# Fitting a minibinder to a DinB-like protein

The surface this binder covers combines helices bearing histidines, acidic side chains and aromatic rings with loops that offer a leucine, a lysine and a tyrosine. It belongs to a DinB-like domain-containing protein from Paenibacillaceae.

Target sequence: MSNSNEEILNIIDTYKNYWVDYSFSDSSWNCSLSEGKATIAEIIGHLLYWDLNLISSAIPAVANNEGIVFPEFDSFNKTAYEYARSVTKDQLLDEFRNTRNDLSQLLLNSLEIIDKPTTTNGVSHCPYTGTPYSLIYIIQEFIDHDAHHKVQMDAIQSR

Starting binder, 84 residues: MTEEQKKIIEKMRKIAEKLLKRARKFGNKKGEKAMKEFMKLVENGEDVPEDLIKLLKFEFGIGEDYVLRKHLVRAYEKLKKLRQ

Backbone model:
């Protein structure tokens, strides 16, 4: 998939701003859809940790002509949940918003590599769509991921 | 059934097997039951109710489960269009 510079900038802006107008109610913060599922707090911690991984690992790997190595999902997500439970709502949201802004700026400073083909865990193409991996493709998938969790949070908050 | 439809169903079967294995590993009985019903309907050529798709999205909603389920549902949507 090939993206124009305008499309790339729109994708980055969409991801940056996905949550800026979202209202996180105090009463729902520690609620989940059902017993044993993630709370809103834990979902935000999960989103924060994946943004941190993009900043600290994925983008630098591509900048160094290396493949992206994503951590094992189950253990990484467990760590993110534990962190979310260890901090206040205000602290977590501040970190999430600041990290998303930092990531957006890093992406804007990485435009020369953003659509460069790469691998994820040794794989060059998404085995389900056939799409070549690139940082910009990954951001598009992260937007879909945000949309998925927004549906979950909306459902939790409307109860 | 066309060759394209058969390829999509085989891809869906492989993804579902991975999700079923994970559901059993983590004790997700709701997810396991939902996935079995989903694939039964798909294999029979039947439309999958939206409530069942919603349940799959919630039960397989994070990490590797999310990634696999996302592509399973995308494949189903493509199959549904081809069957019309």
């Amino acid at each position: 998939m090939s993206n124009s510079n305008e499309e790339i900038l729109n994708i980055i802006d969409t991801y940056k701003n996905y949550w800026v107008d979202y209202s996180f109610s105090d009463s729902s913060w520690n609620c989940s859809l059902s017993e044993g599922k993630a709370t809103i707090a834990e979902i935000i911690g999960h989103l924060l940790y994946w943004d941190l991984n993009l900043i600290s690992s994925a983008i630098p790997a591509v900048a160094n002509n290396e493949g992206i190595v994503f951590p094992e999902f189950d253990s990484f997500n467990k760590t993110a949940y534990e962190y979310a439970r260890s901090v206040t709502k205000d602290q977590l949201l501040d970190e999430f918003r600041n990290t998303r802004n930092d990531l957006s700026q890093l992406l804007l400073n990485s435009l020369e590599i953003i659509d460069k083909p790469t691998t994820t865990n040794g794989v060059s193409h998404c085995p389900y769509t056939g799409t070549p991996y690139s940082l910009i493709y990954i951001i598009q998938e992260f937007i879909d991921h945000d949309a998925h969790h927004k549906v979950q949070m909306d459902a939790i908050q409307s109860r | 059934m066309t060759e394209e439809q058969k390829k999509i169903i085989e891809k869906m079967r492989k993804i579902a097997e991975k999700l079923l294995k994970r559901a059993r590993k983590f004790g997700n009985k709701k997810g396991e039951k939902a996935m079995k019903e989903f694939m039964k309907l798909v294999e029979n050529g039947e439309d999958v109710p939206e409530d069942l798709i919603k349940l799959l999205k919630f039960e397989f909603g994070i990490g590797e489960d999310y990634v696999l389920r996302k592509h399973l549902v995308r494949a189903y949507e493509k199959l549904k269009k081809l069957r019309q």

Every structure and ranking here is computed, and none has been checked by experiment. Swaps are always in the binder, and each candidate is made from, and compared with, the best design so far.

## Candidate 1

What happens with Phe26 to Ile in helix 1, plus Glu64 to Lys and Tyr66 to Glu in helix 4?

Result: The candidate ranks lower, with no reliable pose. Phe26 and Glu64 only grazed the target, whereas Tyr66 lay against target His145 and His148 and hydrogen-bonded to the His145 backbone. Losing that ring is a plausible cause, though the swaps are not separated.

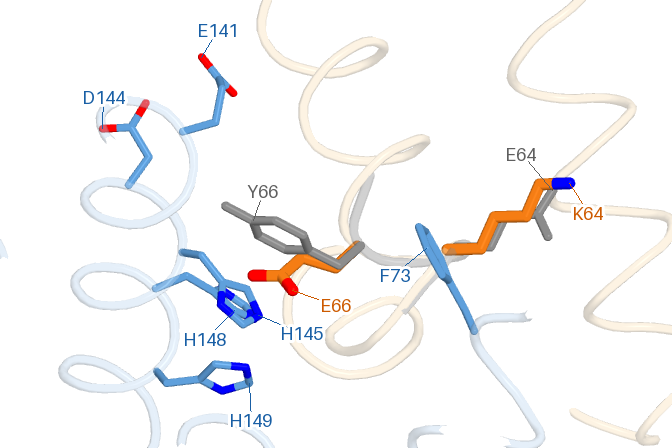
Tyr66 to Glu and Glu64 to Lys, overlaid on the earlier pose near target Phe73, His145 and His148, with old side chains gray, new ones orange and target residues blue. Here and below, any dashes link polar atoms that lie close in one sampled model; the text counts only contacts that most of the models share.

## Candidate 2

How does Ile62 to Tyr, in the loop before helix 4, fare?

Result: It ranks far higher and becomes the best design so far. Isoleucine touched target His46 and Tyr81, while tyrosine meets target Lys37, Ala38, His149 and Gln152. The binder also gains backbone hydrogen bonds from Gly61 to target Gln152 and from Glu64 to target Asp74, and Val67 settles against target Phe73. The benefit may come from reseating this whole stretch.

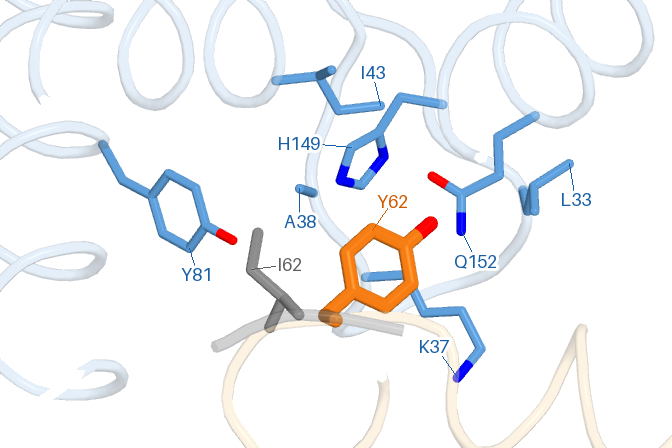
Ile62 to Tyr, with target Lys37, Ala38, Tyr81, His149 and Gln152.

## Candidate 3

Does Lys54 to Ser, in helix 3, make a difference?

Result: The swap is expected to hurt. Neither side chain keeps steady contact with the target, and binder Lys18 and Leu68 even gain contacts with target Tyr128. The contacts do not explain the drop.

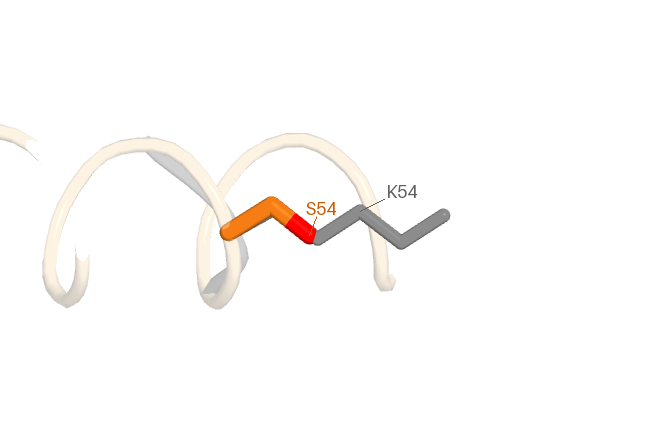
Lys54 to Ser, with no target residue near enough to draw.

## Candidate 4

What about Phe58 to Lys in helix 3, with Gly61 to Ser and Tyr62 to Phe in the loop?

Result: This is expected to be a weaker binder. Lys58 keeps the contact with target Leu33 but loses target Lys37, where positive charges could repel. Ser61 still hydrogen-bonds to target His148 and Gln152, while Phe62 trades Gln152 for target Ile43. No single swap can be blamed.

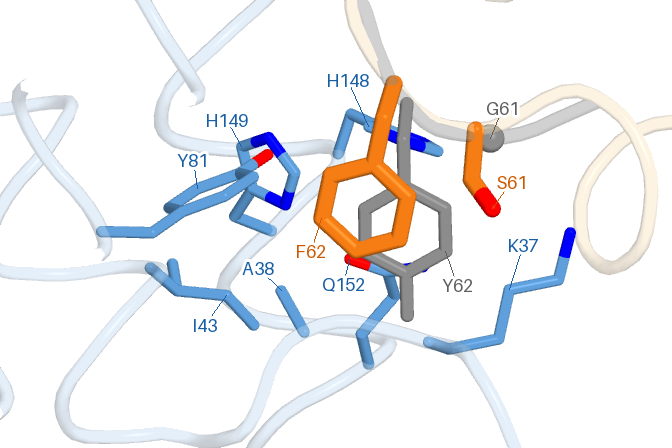
Tyr62 to Phe and Gly61 to Ser, with target Lys37, Ile43, His148 and Gln152.

## Candidate 5

Where does Tyr62 to Ile rank when joined by Arg69 to Gln and Ala75 to Leu in helix 4?

Result: It ranks far lower. Ile62 returns to target His46 and Tyr81, and the backbone bonds to target Gln152 and Asp74 disappear. Gln69 loses arginine's hydrogen bond to target His148, and Leu75 only brushes target Tyr128. Undoing candidate 2 probably accounts for much of the fall.

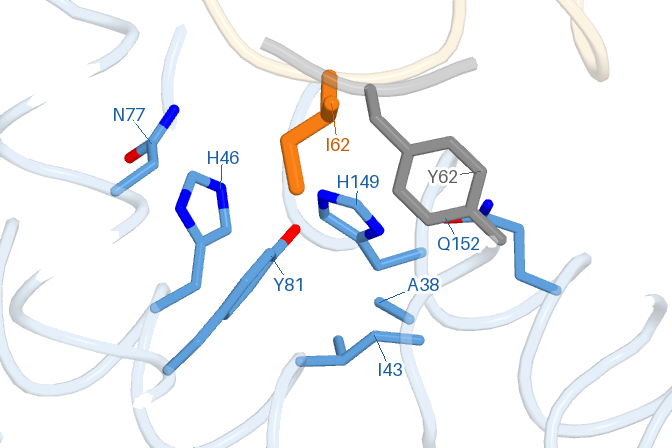
Tyr62 to Ile, with target His46, Tyr81, His149 and Gln152.

## Candidate 6

What does Tyr66 to Ser do on its own?

Result: The candidate is expected to be a much weaker binder, and has no dependable pose. Serine keeps a hydroxyl, but is probably too short to reach the backbone of target His145, and it has no ring to lay against His145 and His148. This lone swap marks Tyr66 as a likely anchor.

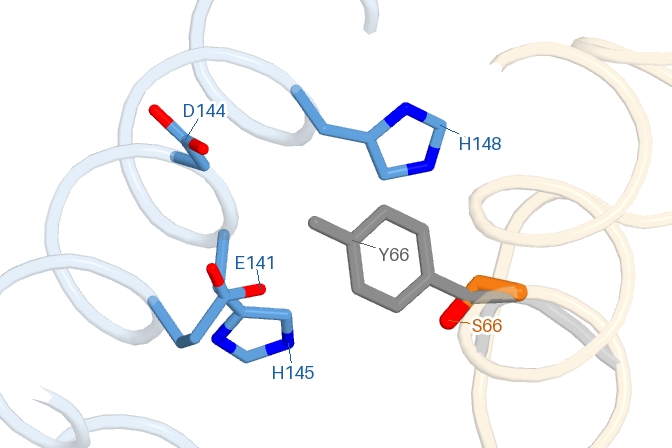
Tyr66 to Ser, overlaid on the earlier pose beside target His145 and His148.

## Candidate 7

How does Arg69 to Leu, in helix 4, compare?

Result: It ranks lower. Arginine hydrogen-bonded to target His148, whereas leucine makes no lasting contact. The position appears to favor a long side chain with a polar tip.

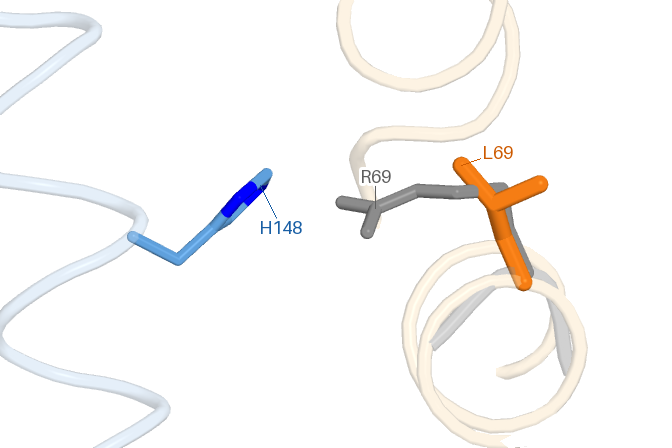
Arg69 to Leu, with target His148.

## Candidate 8

What follows from Glu59 to Ile in helix 3, with Glu64 to Asp and Lys70 to Tyr in helix 4?

Result: Together they are expected to hurt badly, and no trustworthy pose emerges. Tyrosine cannot replace the salt bridge from Lys70 to target Glu141. Asp64 keeps a negative charge at a position close to target Glu72 and Asp74, and Ile59 removes one near target Lys37. Any of these could contribute.

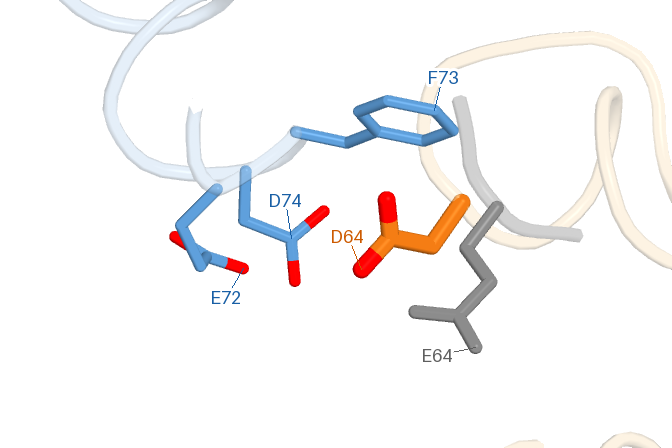
Glu64 to Asp, with target Glu72, Phe73 and Asp74.

## Candidate 9

And Arg22 to Glu in helix 1, combined with Phe58 to Tyr and Glu64 to Asp?

Result: The ranking drops sharply, and the binder's placement is uncertain. Arg22 formed a salt bridge with target Asp74, which glutamate would tend to repel. Tyr58 adds a hydroxyl to a ring that rested against target Leu33 and Lys37. The charge reversal is a natural suspect, but Asp64 is shared with candidate 8.

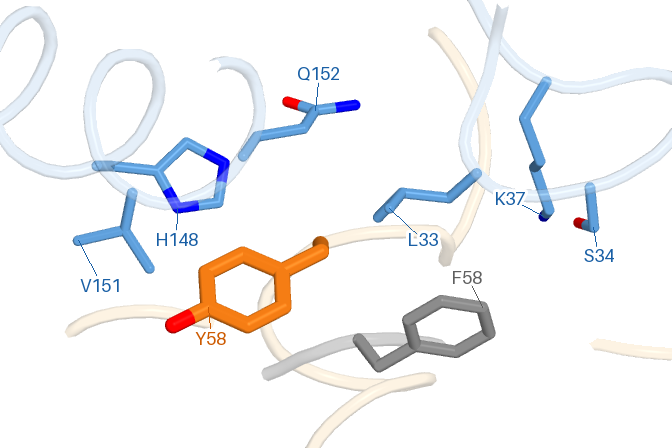
Phe58 to Tyr, with target Leu33, Ser34 and Lys37.

## Candidate 10

What comes of Glu59 to Arg, Tyr66 to Ser and Lys70 to Ser?

Result: A much weaker binder is expected, without a credible pose. Ser66 was enough for that in candidate 6, so little can be learned about placing Arg59 near target Lys37 or giving up the salt bridge to target Glu141.

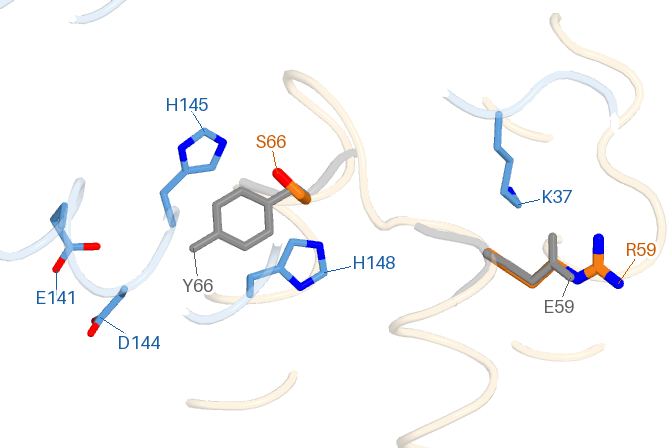
Tyr66 to Ser and Glu59 to Arg, overlaid on the earlier pose with target Lys37, His145 and His148.

## Candidate 11

How do Glu64 to Lys, Tyr66 to His and Lys70 to Arg fare together in helix 4?

Result: They rank far lower, leaving the pose unresolved. On paper, Lys64 suits target Glu72 and Asp74, and Arg70 could still pair with target Glu141. Histidine may be too short to reproduce tyrosine's bond to target His145, although that swap is not tested alone.

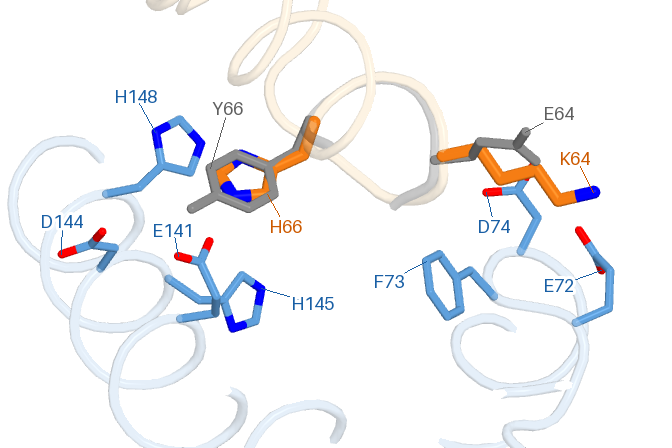
Tyr66 to His and Glu64 to Lys, overlaid on the earlier pose with target Glu72, Asp74, His145 and His148.

## Candidate 12

What is the effect of Ile15 to Val in helix 1, Tyr62 to Phe in the loop and Arg74 to Lys in helix 4?

Result: The set is expected to hurt considerably. Yet Val15 still touches target Tyr128, Lys74 still pairs with target Glu141 and Asp144, and Phe62 keeps tyrosine's neighbors. Binder Gly61 does lose its backbone bond to target Gln152, but the contacts hardly explain so large a fall.

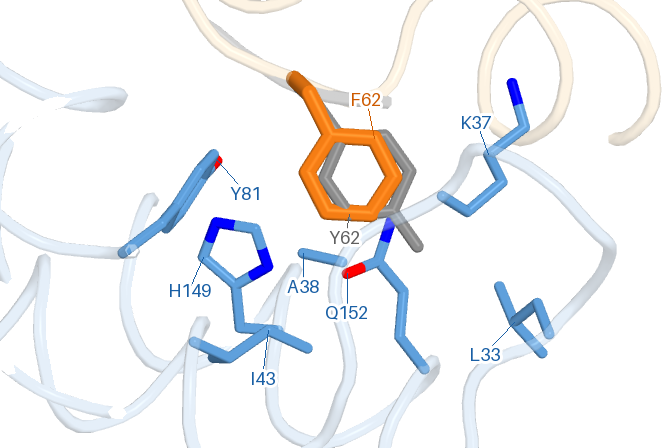
Tyr62 to Phe, with target Lys37, Ala38, Ile43, His149 and Gln152.

## Candidate 13

Where do Phe58 to Met, Tyr66 to Lys and Leu68 to Gln leave the design?

Result: It ranks far lower and cannot be placed with confidence. Methionine remains hydrophobic, as suits target Leu33, and Leu68 only skimmed target Tyr128. Given candidate 6, removing the ring beside target His145 and His148 is the likeliest cause.

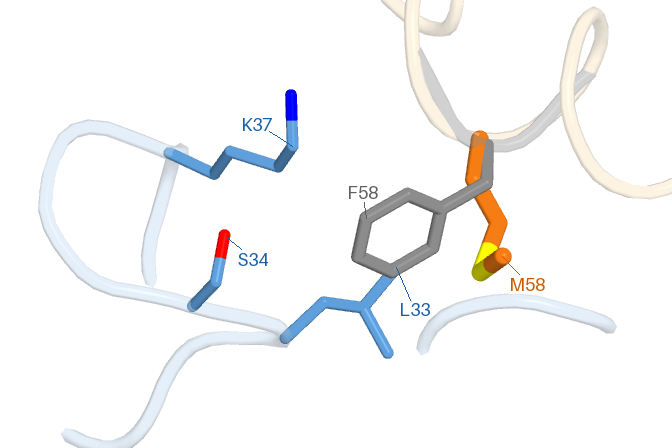
Phe58 to Met, overlaid on the earlier pose with target Leu33, Ser34 and Lys37.

## Candidate 14

What if Ile15 to Asn accompanies Tyr62 to Phe and Lys70 to Met?

Result: This is expected to be a far weaker binder, with no convincing pose. Asn15 puts a polar group where isoleucine met the ring of target Tyr128, and Met70 cannot form a salt bridge with target Glu141. Phe62 retained a pose in candidates 4 and 12, which points toward the other swaps or the combination.

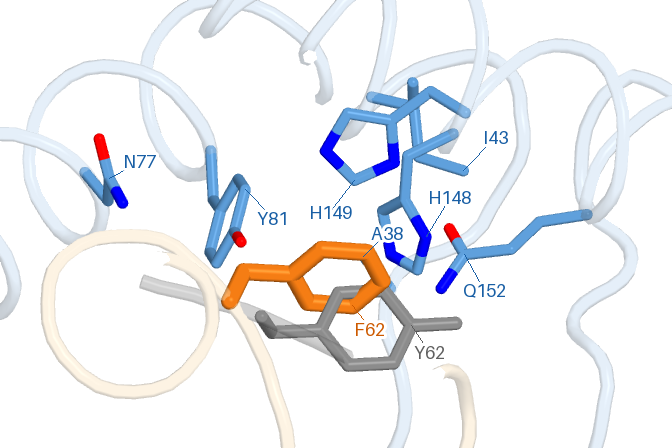
Tyr62 to Phe, overlaid on the earlier pose with target Ala38, Ile43, His149 and Gln152.

## Candidate 15

Does Glu59 to Ser, at the end of helix 3, matter by itself?

Result: It ranks lower. Glutamate made only glancing contact with target Lys37, and serine has no steady partner. A negative charge near that lysine may be useful even without a fixed salt bridge.

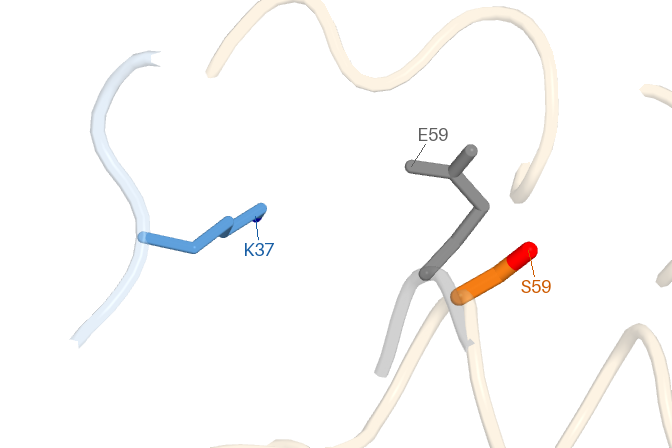
Glu59 to Ser, with target Lys37.

## Candidate 16

What happens when Phe58 to Met comes with Gly61 to Asp and Tyr62 to Val?

Result: The combination is expected to help, and it becomes the best design so far. Asp61 forms a salt bridge with target Lys37 while keeping hydrogen bonds to target His148 and Gln152. Met58 still touches target Leu33, and the Glu59 backbone bonds to Lys37. Val62 merely brushes target Tyr81 and His149, so a large ring is not essential here. Asp61 may take over tyrosine's hold on Lys37 and Gln152, but the credit belongs to the set.

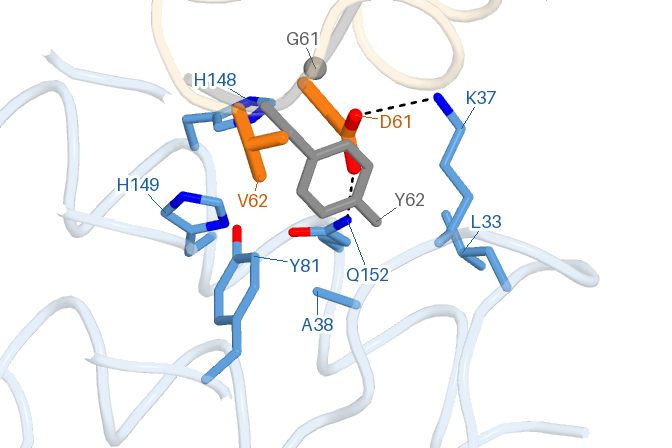
Tyr62 to Val and Gly61 to Asp, with target Lys37, Tyr81, His148, His149 and Gln152.

## Candidate 17

How does Lys18 to Ala, in helix 1, compare?

Result: The ranking is essentially unchanged, and the swap is not kept. Lysine only grazed target Tyr128, so losing that contact appears to cost little.

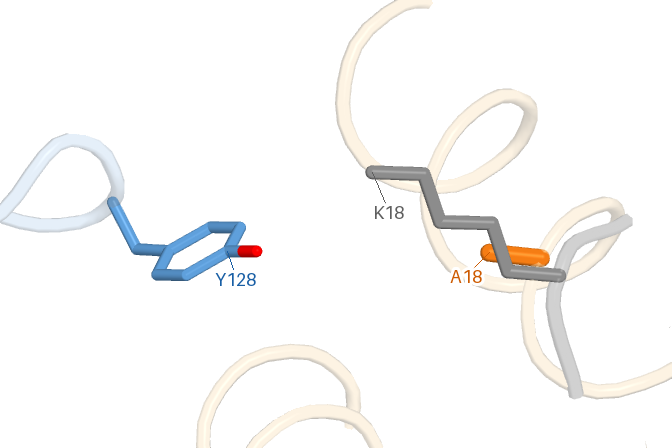
Lys18 to Ala, with target Tyr128.

## What this target wants

Candidate 16 is the best overall, ranking far above the start with a confidently predicted interface. It differs from the start by Met58, Asp61 and Val62.

Final binder: MTEEQKKIIEKMRKIAEKLLKRARKFGNKKGEKAMKEFMKLVENGEDVPEDLIKLLKMEFDVGEDYVLRKHLVRAYEKLKKLRQ

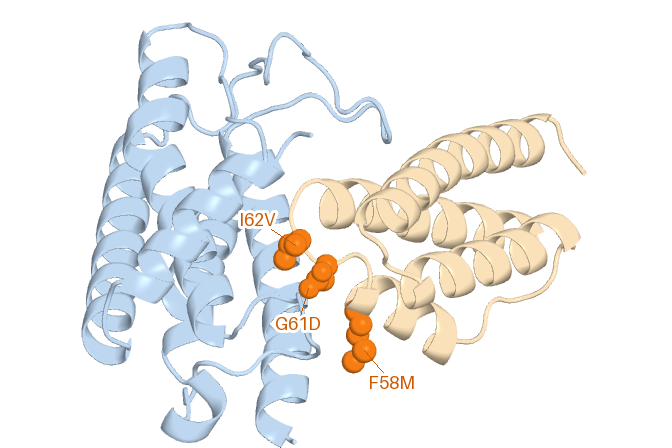
The final complex, with the target pale blue, the binder pale orange and side chains that differ from the start as orange spheres.

The predictions favor tyrosine at binder position 66, against target His145 and His148, since every candidate that replaced it lost its pose. Single swaps also support Arg69 reaching target His148, Glu59 near target Lys37 and, for unexplained reasons, Lys54.

They favor a loop that engages target Lys37 and Gln152, either through Tyr62 with Gly61 or, better, through Asp61 with Met58 and Val62.

The best design also keeps positive side chains facing the target's acids: binder Arg22 at target Asp74, and binder Lys70 and Arg74 at target Glu141, with Arg74 also reaching target Asp144. Hydrophobic Ile15, Met58 and Val67 cover target Tyr128, Leu33 and Phe73 respectively, and binder His71 also rests against Tyr128. These were changed only in groups or not at all, so their individual worth is less certain.

The predictions argue against replacing Tyr66 or stripping the charge from positions 59 and 69, and more tentatively against disturbing the salt bridges. Even conservative swaps need caution, because together they can rank far lower while leaving most contacts in place.